# Nanobody replacements at the surface of Megamonas PreA

The nanobody covered a surface of helices and loops on PreA, a subunit of the NAD-dependent dihydropyrimidine dehydrogenase from Megamonas. This surface combined a charged patch near the N-terminus with a cysteine-rich region toward the C-terminus, where nonpolar side chains lay among polar groups and exposed backbone. All structures and binding effects described here were computed, and none was measured in an experiment.

Target sequence: MKNLYNVFFSPTDSTRDVLDCLSMDLKMVAEDVDLTLYQNRELKAEFTKDDLVLIGVPSYAGRVPQTFTQRFAENISGNGALAVLVVTFGNRAYEDTLIELKDLAEKNNFKVIAAAAVVTQHSIVPEFGAGRPDMEDKKELKSFAKQIKAKITTEVYDDIAVSGNRPYKMAMASSMAPRLDKDKCISCGMCVVACPTHAIDEFSFECEATKCISCLRCIKVCPMNCRYVPIEILNKLKEHLTPLCSTRKNNEFFI

Starting nanobody: DVQLVESGGGLVQAGGSLRLSCAASGFTFSSYYMYWGRQAPGKGREWVSGIDRYGDLKYYADSVKGRFTISRDNAKNTLYLQMNNLKPEDTALYYCARPGEDRDKDPYWGQGTQVTVSS

Here is the predicted structure of the unmutated complex.
């Protein structure tokens, strides 16, 4: 195994942080293929059988984000490279995300040797999953990395089974764009550049709802905290999510 | 406590170069997007450049694009601004900044470092 790569979609960085933990535990320096960036929407990458590729996405309503699917399917070629899949989720569930990601990777000629579903902070309701991955999660990730290394040493790559259903859960349209507090905005443009789908107009800073994927990256990058989810929407989400997210969810590992 | 200490300013002739540094402490530096701003005498503060946690996504104001380069070293908790081909209109007090934690928190700013560009 000569090279390590991280291929990911990570608008609020949680997924990328998990991949960085794993590459550190694998004791390898990873080269990043960041499919979050609009400028990389047509970035081509071809791998070889000597490559190990960590492929990471957040779960969006129990599915792989469509933006990742489009960019990955069209531009990323595995050519027999080994893949480890990582799905992050905000202490609710990842549902069909991991099996969908496995299918996508295999269609693009990766050999999937391991997979993980890892709890991280919820992107919209930040108290859910707050502090995850914590110290116990990091111990589990380190153990998972050791198992990955052991499997590569043996070179025995039986097909792995992951949780999830086919057909996949119905894809849900998301058009909730964060609102802008114009009185606080300093017109810096960071959100325009950072938006994965370029949904934010460079002159008005208004978000085009039909292009928005509700990833909340624009909230994350704003130096003045000008972008927000309205409190009435946030409160409805909390009411819905509290019975689903109030207990600590476990990471799941497949190897 | 959050501390941001800028250095590297000075007097330089037009066309010259300076490299600013911002030493950060009191928070987990690698967890935050970081920014440079500046304030010219008698003018409001303007944003100059920003950088994501990883040093991959970088923003530049049009007035400095192509001349300034932002970077960071997370192992040293340090933010940098390389300023090339300096012009008299770049004369300002330069600040590094870290965003506030939420909508109710103002950004944290350093004390600033003076850059003066003579013609």
């Amino acid at each position: 195994m000569k090279n390590l790569y991280n291929v990911f979609f990570s608008p609020t960085d949680s997924t990328r942080d998990v991949l960085d933990c794993l590459s550190m535990d694998l004791k390898m320096v990873a080269e990043d293929v960041d499919l979050t960036l609009y400028q990389n929407r047509e970035l081509k990458a071809e791998f070889t059988k000597d490559d190990l590729v960590l492929i990471g996405v957040p779960s969006y309503a129990g599915r792989v984000p469509q933006t990742f699917t489009q960019r990955f399917a069209e531009n990323i070629s595995g050519n027999g490279a080994l893949a480890v899949l990582v799905v992050t989720f905000g202490n609710r569930a990842y549902e069909d995300t991991l099996i969908e990601l496995k299918d996508l990777a295999e269609k693009n000629n990766f050999k999937v040797i391991a997979a993980a579903a890892v709890v991280t902070q919820h992107s919209i309701v930040p108290e859910f999953g707050a502090g995850r991955p914590d110290m116990e999660d990091k111990k589990e990730l380190k153990s998972f990395a050791k198992q990955i290394k052991a499997k590569i040493t043996t070179e025995v790559y039986d097909d792995i089974a992951v949780s999830g259903n086919r057909p996949y859960k119905m894809a849900m349209a998301s058009s909730m764009a964060p609102r802008l507090d114009k009185d606080k905005c300093i017109s810096c443009g960071m959100c325009v550049v950072a938006c994965p789908t370029h949904a934010i107009d460079e002159f008005s800073f208004e978000c085009e709802a039909t292009k928005c994927i509700s990833c909340l990256r624009c909230i994350k990058v704003c130096p003045m905290n000008c972008r927000y989810v309205p409190i009435e929407i946030l409160n409805k989400l909390k009411e819905h999510l509290t019975p689903l997210c109030s207990t600590r969810k476990n990471n799941e590992f497949f190897i | 406590d959050v501390q941001l200490v800028e250095s590297g300013g000075g007097l330089v002739q037009a066309g010259g170069s300076l490299r600013l540094s911002c030493a950060a402490s009191g928070f987990t530096f690698s967890s935050y997007y970081m920014y440079w701003g500046r304030q010219a005498p008698g003018k409001g503060r303007e944003w100059v450049s920003g950088i994501d946690r990883y040093g991959d996504l970088k923003y530049y104001a049009d007035s400095v694009k192509g001349r300034f380069t932002i970077s960071r070293d997370n192992a040293k908790n340090t933010l940098y601004l390389q300023m090339n081909n300096l012009k008299p209109e770049d004369t300002a007090l330069y600040y590094c900044a870290r965003p506030g934690e939420d909508r109710d928190k103002d950004p944290y700013w350093g004390q600033g470092t003076q850059v003066t560009v003579s013609s």

Numbering runs sequentially along each chain and follows no antibody scheme. At the start, the binder's CDR2 reached from target D13, R16 and D17 to target M190, V193 and A194. CDR1 lay near target V221 and P223, framework residue W47 rested against target I186, and CDR3 met target D181, K184, M224, N225 and Y228. Each mutant was compared with the parent sequence, meaning the best design up to that point.

## R103Y

Replacing R103 in CDR3 with tyrosine was predicted to weaken binding, and the mutant was dropped. The arginine had formed a salt bridge with target D181. Tyrosine made a neutral hydrogen bond there, kept the backbone bond to target K184 and lay against target N225, C226 and Y228. New hydrogen bonds elsewhere apparently did not make up for the lost charge pair.

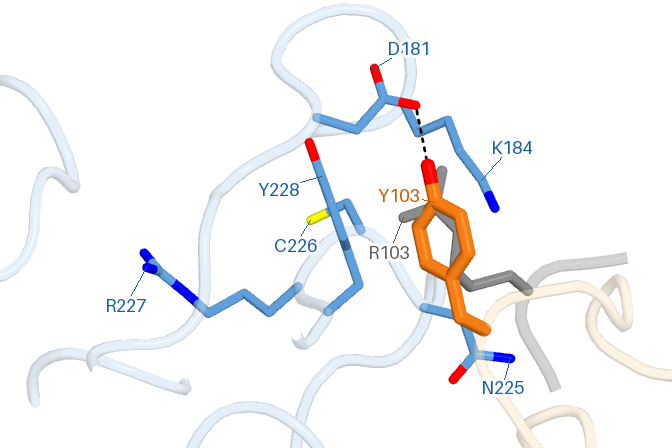
R103Y near target D181, K184, N225 and Y228, with the old side chain in gray, the new one in orange and target residues in blue. Only one of the repeated predictions is pictured each time, with dashes for its possible hydrogen bonds; a bond that most other predictions lack is treated as absent in the text.

## Y54G+D102Y

The mutant combining Y54G in CDR2 with D102Y in CDR3 ranked about level with the parent sequence and was not kept. It adopted a different pose. Glycine lost the contacts of binder Y54 with target D13, R16 and D17. Position 102 left target N225 to lie against target Y5, V33, A45 and F47, with hydrogen bonds to the backbone of target D32 and E46. The tie therefore said little about either replacement in the original pose.

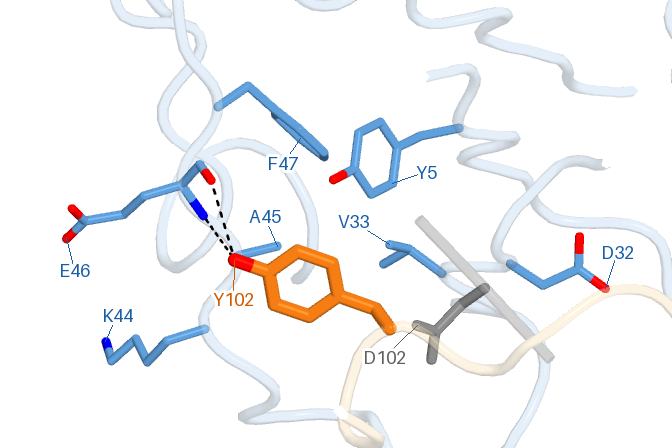
D102Y near target Y5, D32, V33, A45 and F47, with the old binder laid onto the new pose.

## G100Q

With G100Q in CDR3, the modelled interface deteriorated sharply, so glycine stayed. Both residues made the same backbone hydrogen bond to target N225, and the contacts did not explain the loss. The loop may have needed glycine's small size or backbone freedom here.

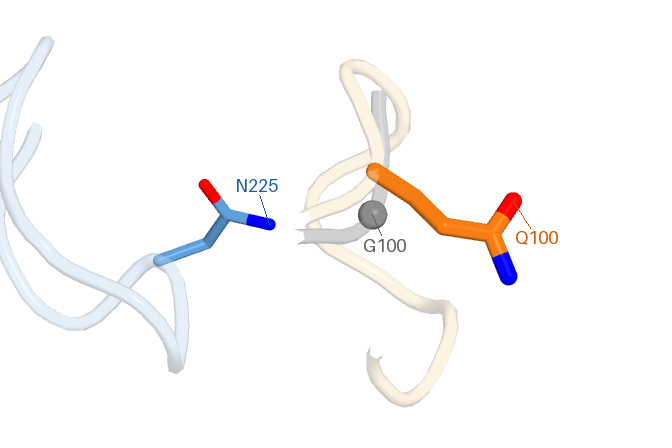
G100Q beside target N225.

## R53W+P107E

R53W in CDR2 together with P107E in CDR3 was expected to hurt severely, and neither replacement was kept. In the parent sequence, binder R53 had formed salt bridges with target D13 and D17, and binder P107 had rested against target M224. The mutant found no reliable position on the target, so its contacts were unknown. Tryptophan cannot supply a positive charge to the two acids, and glutamate seemed a poor partner for a nonpolar methionine. Either replacement, or both, could have caused the fall.

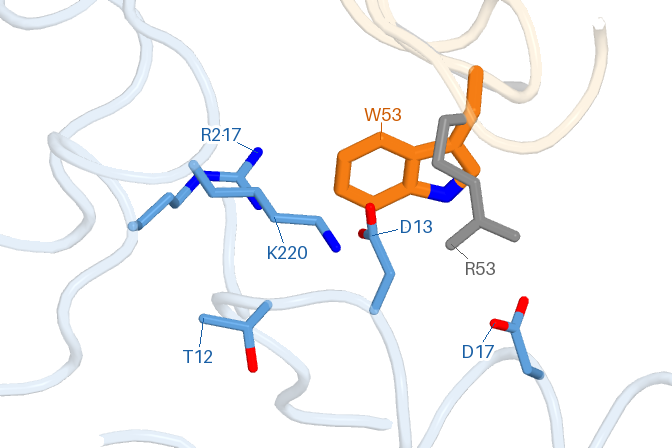
R53W near target T12, D13, D17, R217 and K220, with the mutant laid onto the pose of the parent sequence.

## P99K

The CDR3 mutant P99K was predicted to bind more tightly and became the parent sequence. Proline had simply rested against target P223. Lysine preserved that contact and added hydrogen bonds to target N225 and to the backbone of target I219, K220 and C222. Backbone carbonyls are good partners for a lysine ammonium group, which plausibly explained the gain. Meanwhile, binder Y59 gained contact with target M190 and V193, and binder Y33 lost touch with M190.

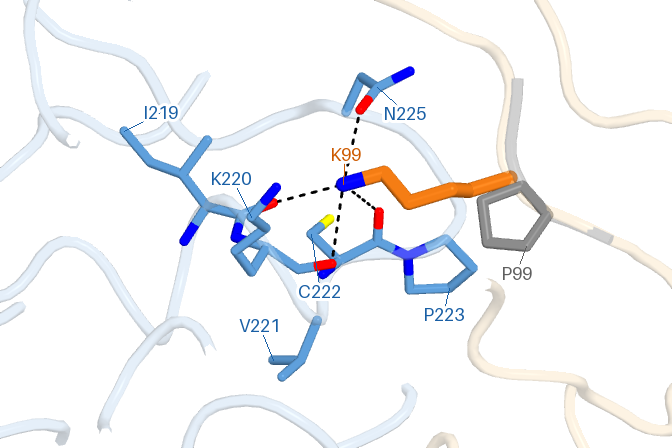
P99K among target I219, K220, C222, P223 and N225.

## Y59F

Y59F in CDR2 improved the modelled interface and was carried forward alongside P99K. Tyrosine had hydrogen-bonded to the backbone of target C188 while touching target C188, G189, M190 and V193. Phenylalanine settled against target M190, V193, A194 and V221. Removing the hydroxyl probably let the ring fit this nonpolar patch better, outweighing the loss of its own hydrogen bond and of that between binder Y33 and target D13.

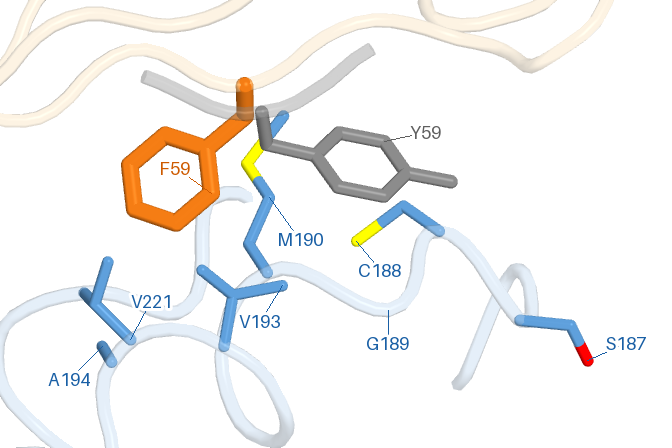
Y59F beside target C188, M190, V193, A194 and V221.

## Y54D

Aspartate in place of Y54 in CDR2 was expected to hurt badly and was rejected. The tyrosine had lain against target D13 and R16 and hydrogen-bonded to target D17. Aspartate gained a salt bridge with R16, but gave up the other partners and came close to the like charge of target D32. Binder D56 also ended up near target D34. More negative charge seemed a poor match for this largely acidic patch.

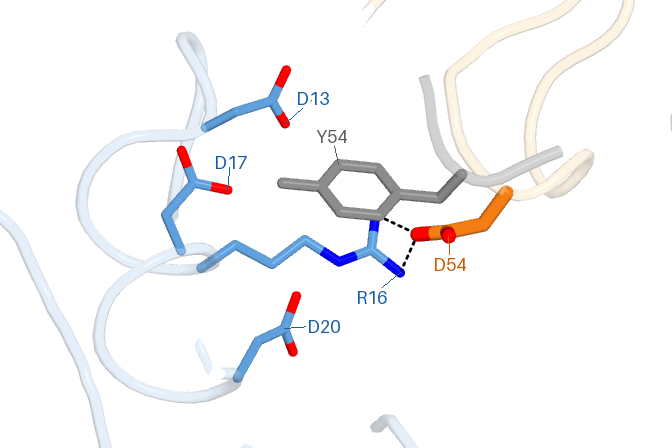
Y54D near target D13, R16, D17 and D20.

## G50S+G100I

Pairing G50S in CDR2 with G100I in CDR3 gave a mutant that ranked far lower, and neither replacement was kept. Serine made fuller contact with target M190, which glycine had only grazed, and isoleucine retained the backbone bond to target N225. Elsewhere, binder Y35, W47 and L57 lost contact with target M190, P223 and L37, respectively. G100Q had already made position 100 a suspect, but harm from G50S could not be excluded.

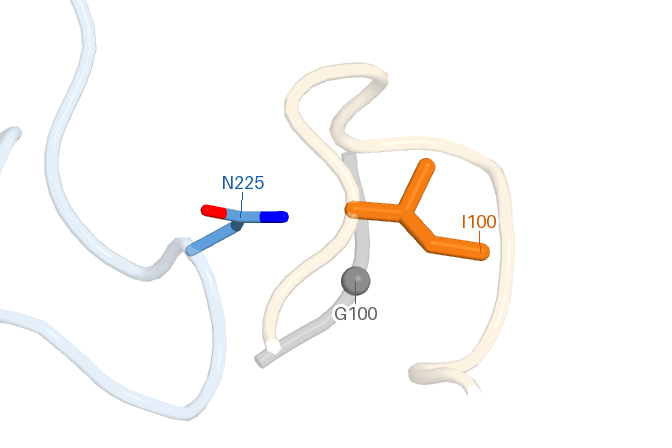
G100I beside target N225.

## D102S

With D102S in CDR3, predicted binding was essentially unchanged, and the parent sequence stood. The hydrogen bond to target N225 came from the binder's backbone and survived, which probably explained the tolerance. An added bond from binder Y54 to the backbone of target D13 brought no evident benefit.

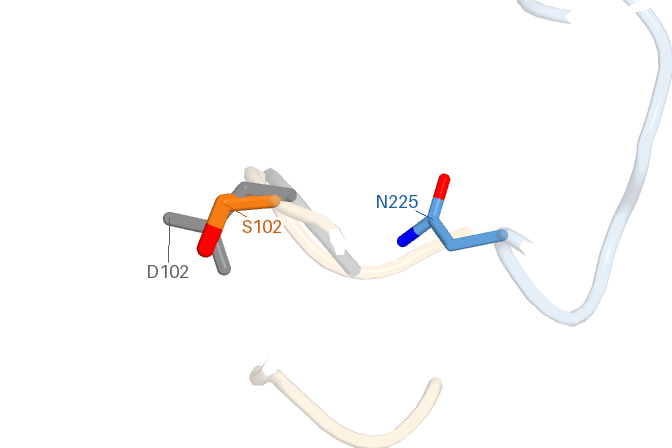
D102S next to target N225.

## F59Y+K99L

The mutant F59Y+K99L, spanning CDR2 and CDR3, ranked far lower and was discarded. It could not be placed reliably on the target, so there were no new contacts to compare with the nonpolar fit of binder F59 or the hydrogen bonds of binder K99. Tyrosine at 59 had allowed a defined pose with either proline or lysine at 99. That cast suspicion on leucine, whose side chain cannot donate hydrogen bonds to the nearby target carbonyls and lacks proline's rigidity.

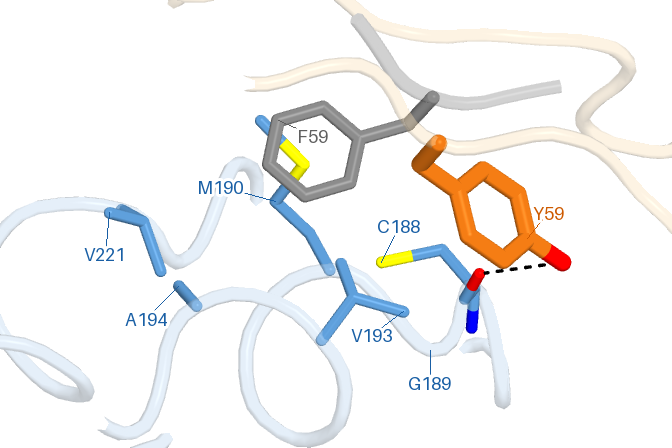
F59Y with target C188, G189, M190, V193, A194 and V221.

## R103L

When R103 in CDR3 became leucine, the modelled interface deteriorated, so arginine was retained. Leucine kept the backbone bond to target K184 and touched target N225 and Y228, but could not form the salt bridge with target D181. Together with R103Y, this suggested that nonpolar contact was no substitute for positive charge here.

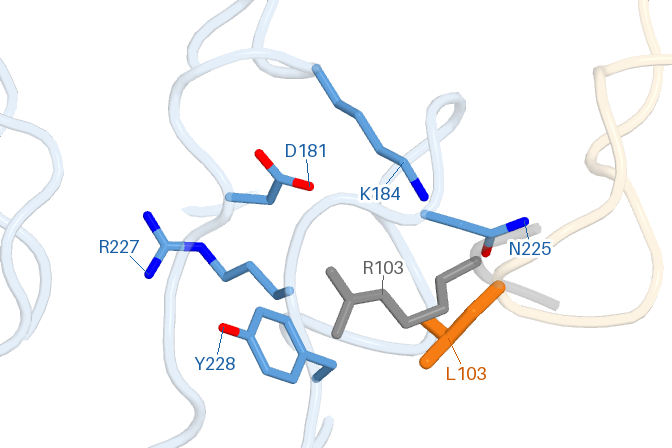
R103L near target D181, K184, N225 and Y228.

## D104Q

D104Q in CDR3 was expected neither to help nor to hurt, and it was not adopted. Aspartate had only brushed target K184, and glutamine found no lasting partner. The position appeared to lie at the margin of the interface.

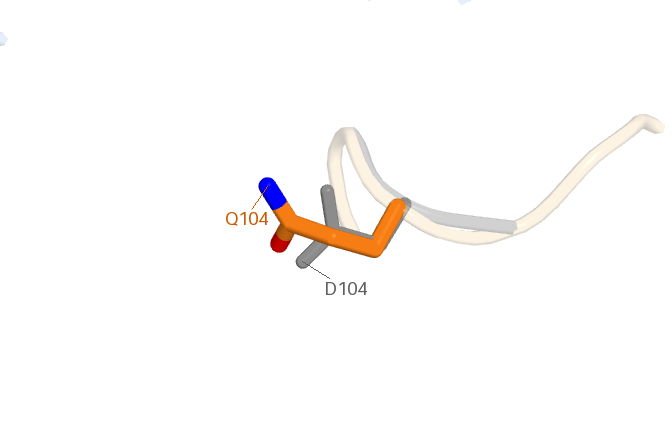
D104Q, with no target residue close enough to be drawn.

## D56S+K99P

Combining D56S in CDR2 with K99P in CDR3 gave a mutant that ranked higher and became the parent sequence. Serine exchanged the salt bridge with target R16 for a hydrogen bond and removed a negative charge near target D32. The restored proline gave up lysine's hydrogen bonds but still touched target P223. Binder Y35 moved its hydrogen bond from the backbone of target V221 to that of P223, and binder Y54 gained one to the backbone of target D13.

Since lysine had earlier outranked proline, relief of repulsion at position 56 was a plausible explanation. D56S was never tried alone, however, so the gain could be assigned only to the pair.

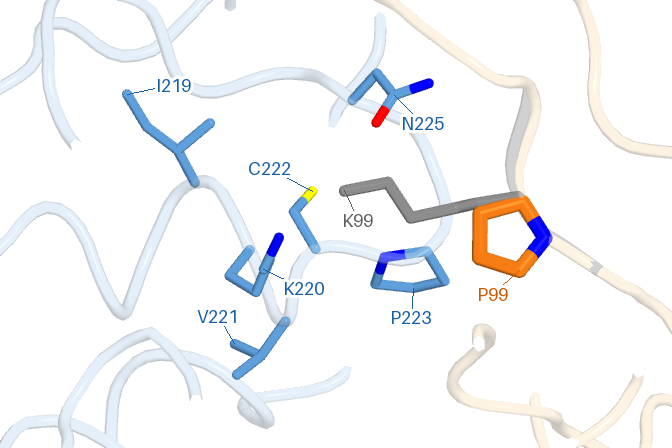
K99P among target I219, K220, C222, P223 and N225.

## R53N

The CDR2 mutant R53N was predicted to bind much more weakly and was set aside. Arginine had formed salt bridges with target D13 and D17, whereas the shorter, neutral asparagine scarcely reached D13. Both length and positive charge probably mattered opposite these acids.

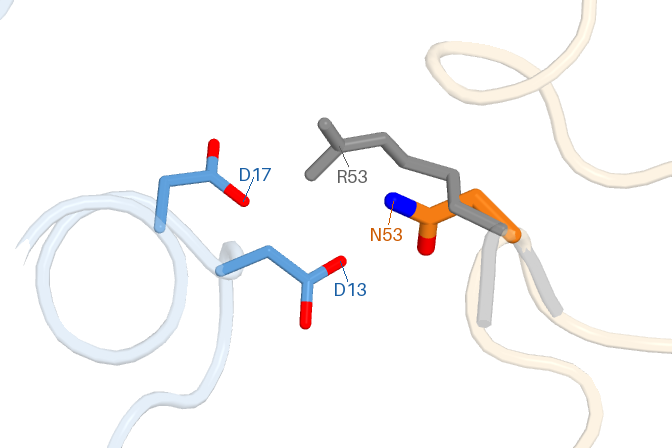
R53N facing target D13 and D17.

## Y33K

Lysine in place of Y33 in CDR1 made the modelled interface deteriorate greatly, and tyrosine stayed. The ring had rested against target V221. Lysine touched target K220, V221 and C222 and hydrogen-bonded to the backbone of K220 and C222, so its contacts did not account for the fall. The cost of burying a charge beside target K220, or of losing the aromatic surface, may have outweighed them.

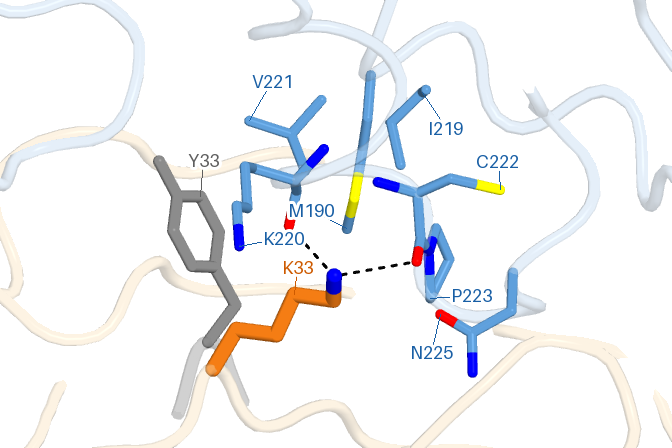
Y33K near target M190, K220, V221 and C222.

## P107W

P107W in CDR3 ranked far below the parent sequence and was not carried forward. Proline had touched target M224, and tryptophan reached target P223 as well. However, binder Y35 lost its hydrogen bond to the P223 backbone, and binder W47 lost contact with target C188 and M190. The bulky ring seemed to gain local contact by disturbing the surrounding fit.

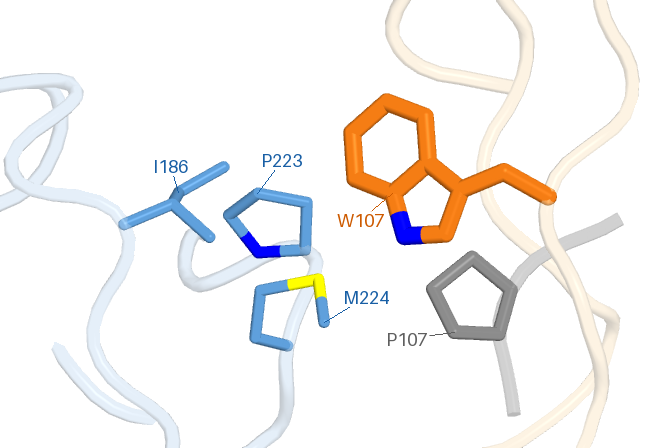
P107W beside target I186, P223 and M224.

## The final design: D56S+Y59F

Best sequence overall: DVQLVESGGGLVQAGGSLRLSCAASGFTFSSYYMYWGRQAPGKGREWVSGIDRYGSLKFYADSVKGRFTISRDNAKNTLYLQMNNLKPEDTALYYCARPGEDRDKDPYWGQGTQVTVSS

This design differed from the start only by D56S+Y59F, because position 99 had returned to proline. It ranked far higher than the starting nanobody, and its interface was predicted with confidence.

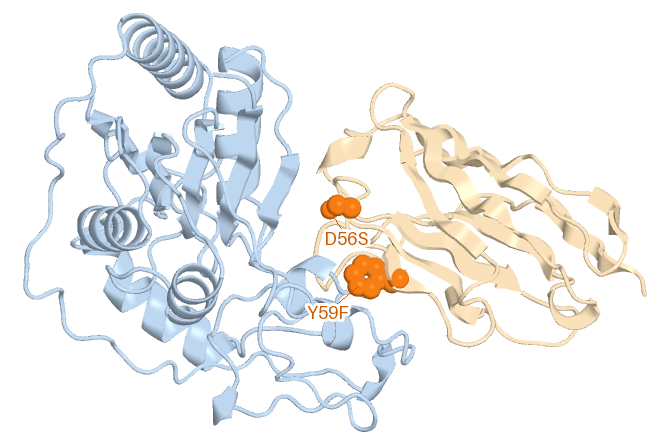
The whole final complex, with the target in pale blue, the binder in pale orange and the changed side chains, S56 and F59, as orange spheres.

## What the predictions favored on this target

The predictions favored arginine opposite the target's acids, at binder position 53 for target D13 and D17 and at 103 for target D181. They favored aromatic rings at 59, 54 and 33: phenylalanine on the nonpolar patch of target M190, V193 and A194, tyrosine across target D13, R16 and D17, and tyrosine against target V221. A neutral serine at 56 suited target R16, at least together with proline at 99. Binder Y35, W47 and L57 also formed part of the interface but were never varied.

In CDR3, the predictions supported glycine at 100, compact proline at 107, and either proline or lysine at 99. Serine at 102 and glutamine at 104 were tolerated without gain. The changes to avoid were removing either arginine, adding negative charge near target D32, placing lysine at 33, enlarging 100 or 107, and probably placing leucine at 99. Extra contacts at a replaced residue were not enough to predict tighter binding, so each replacement needed to be judged with the neighboring charges and the rest of the interface in view.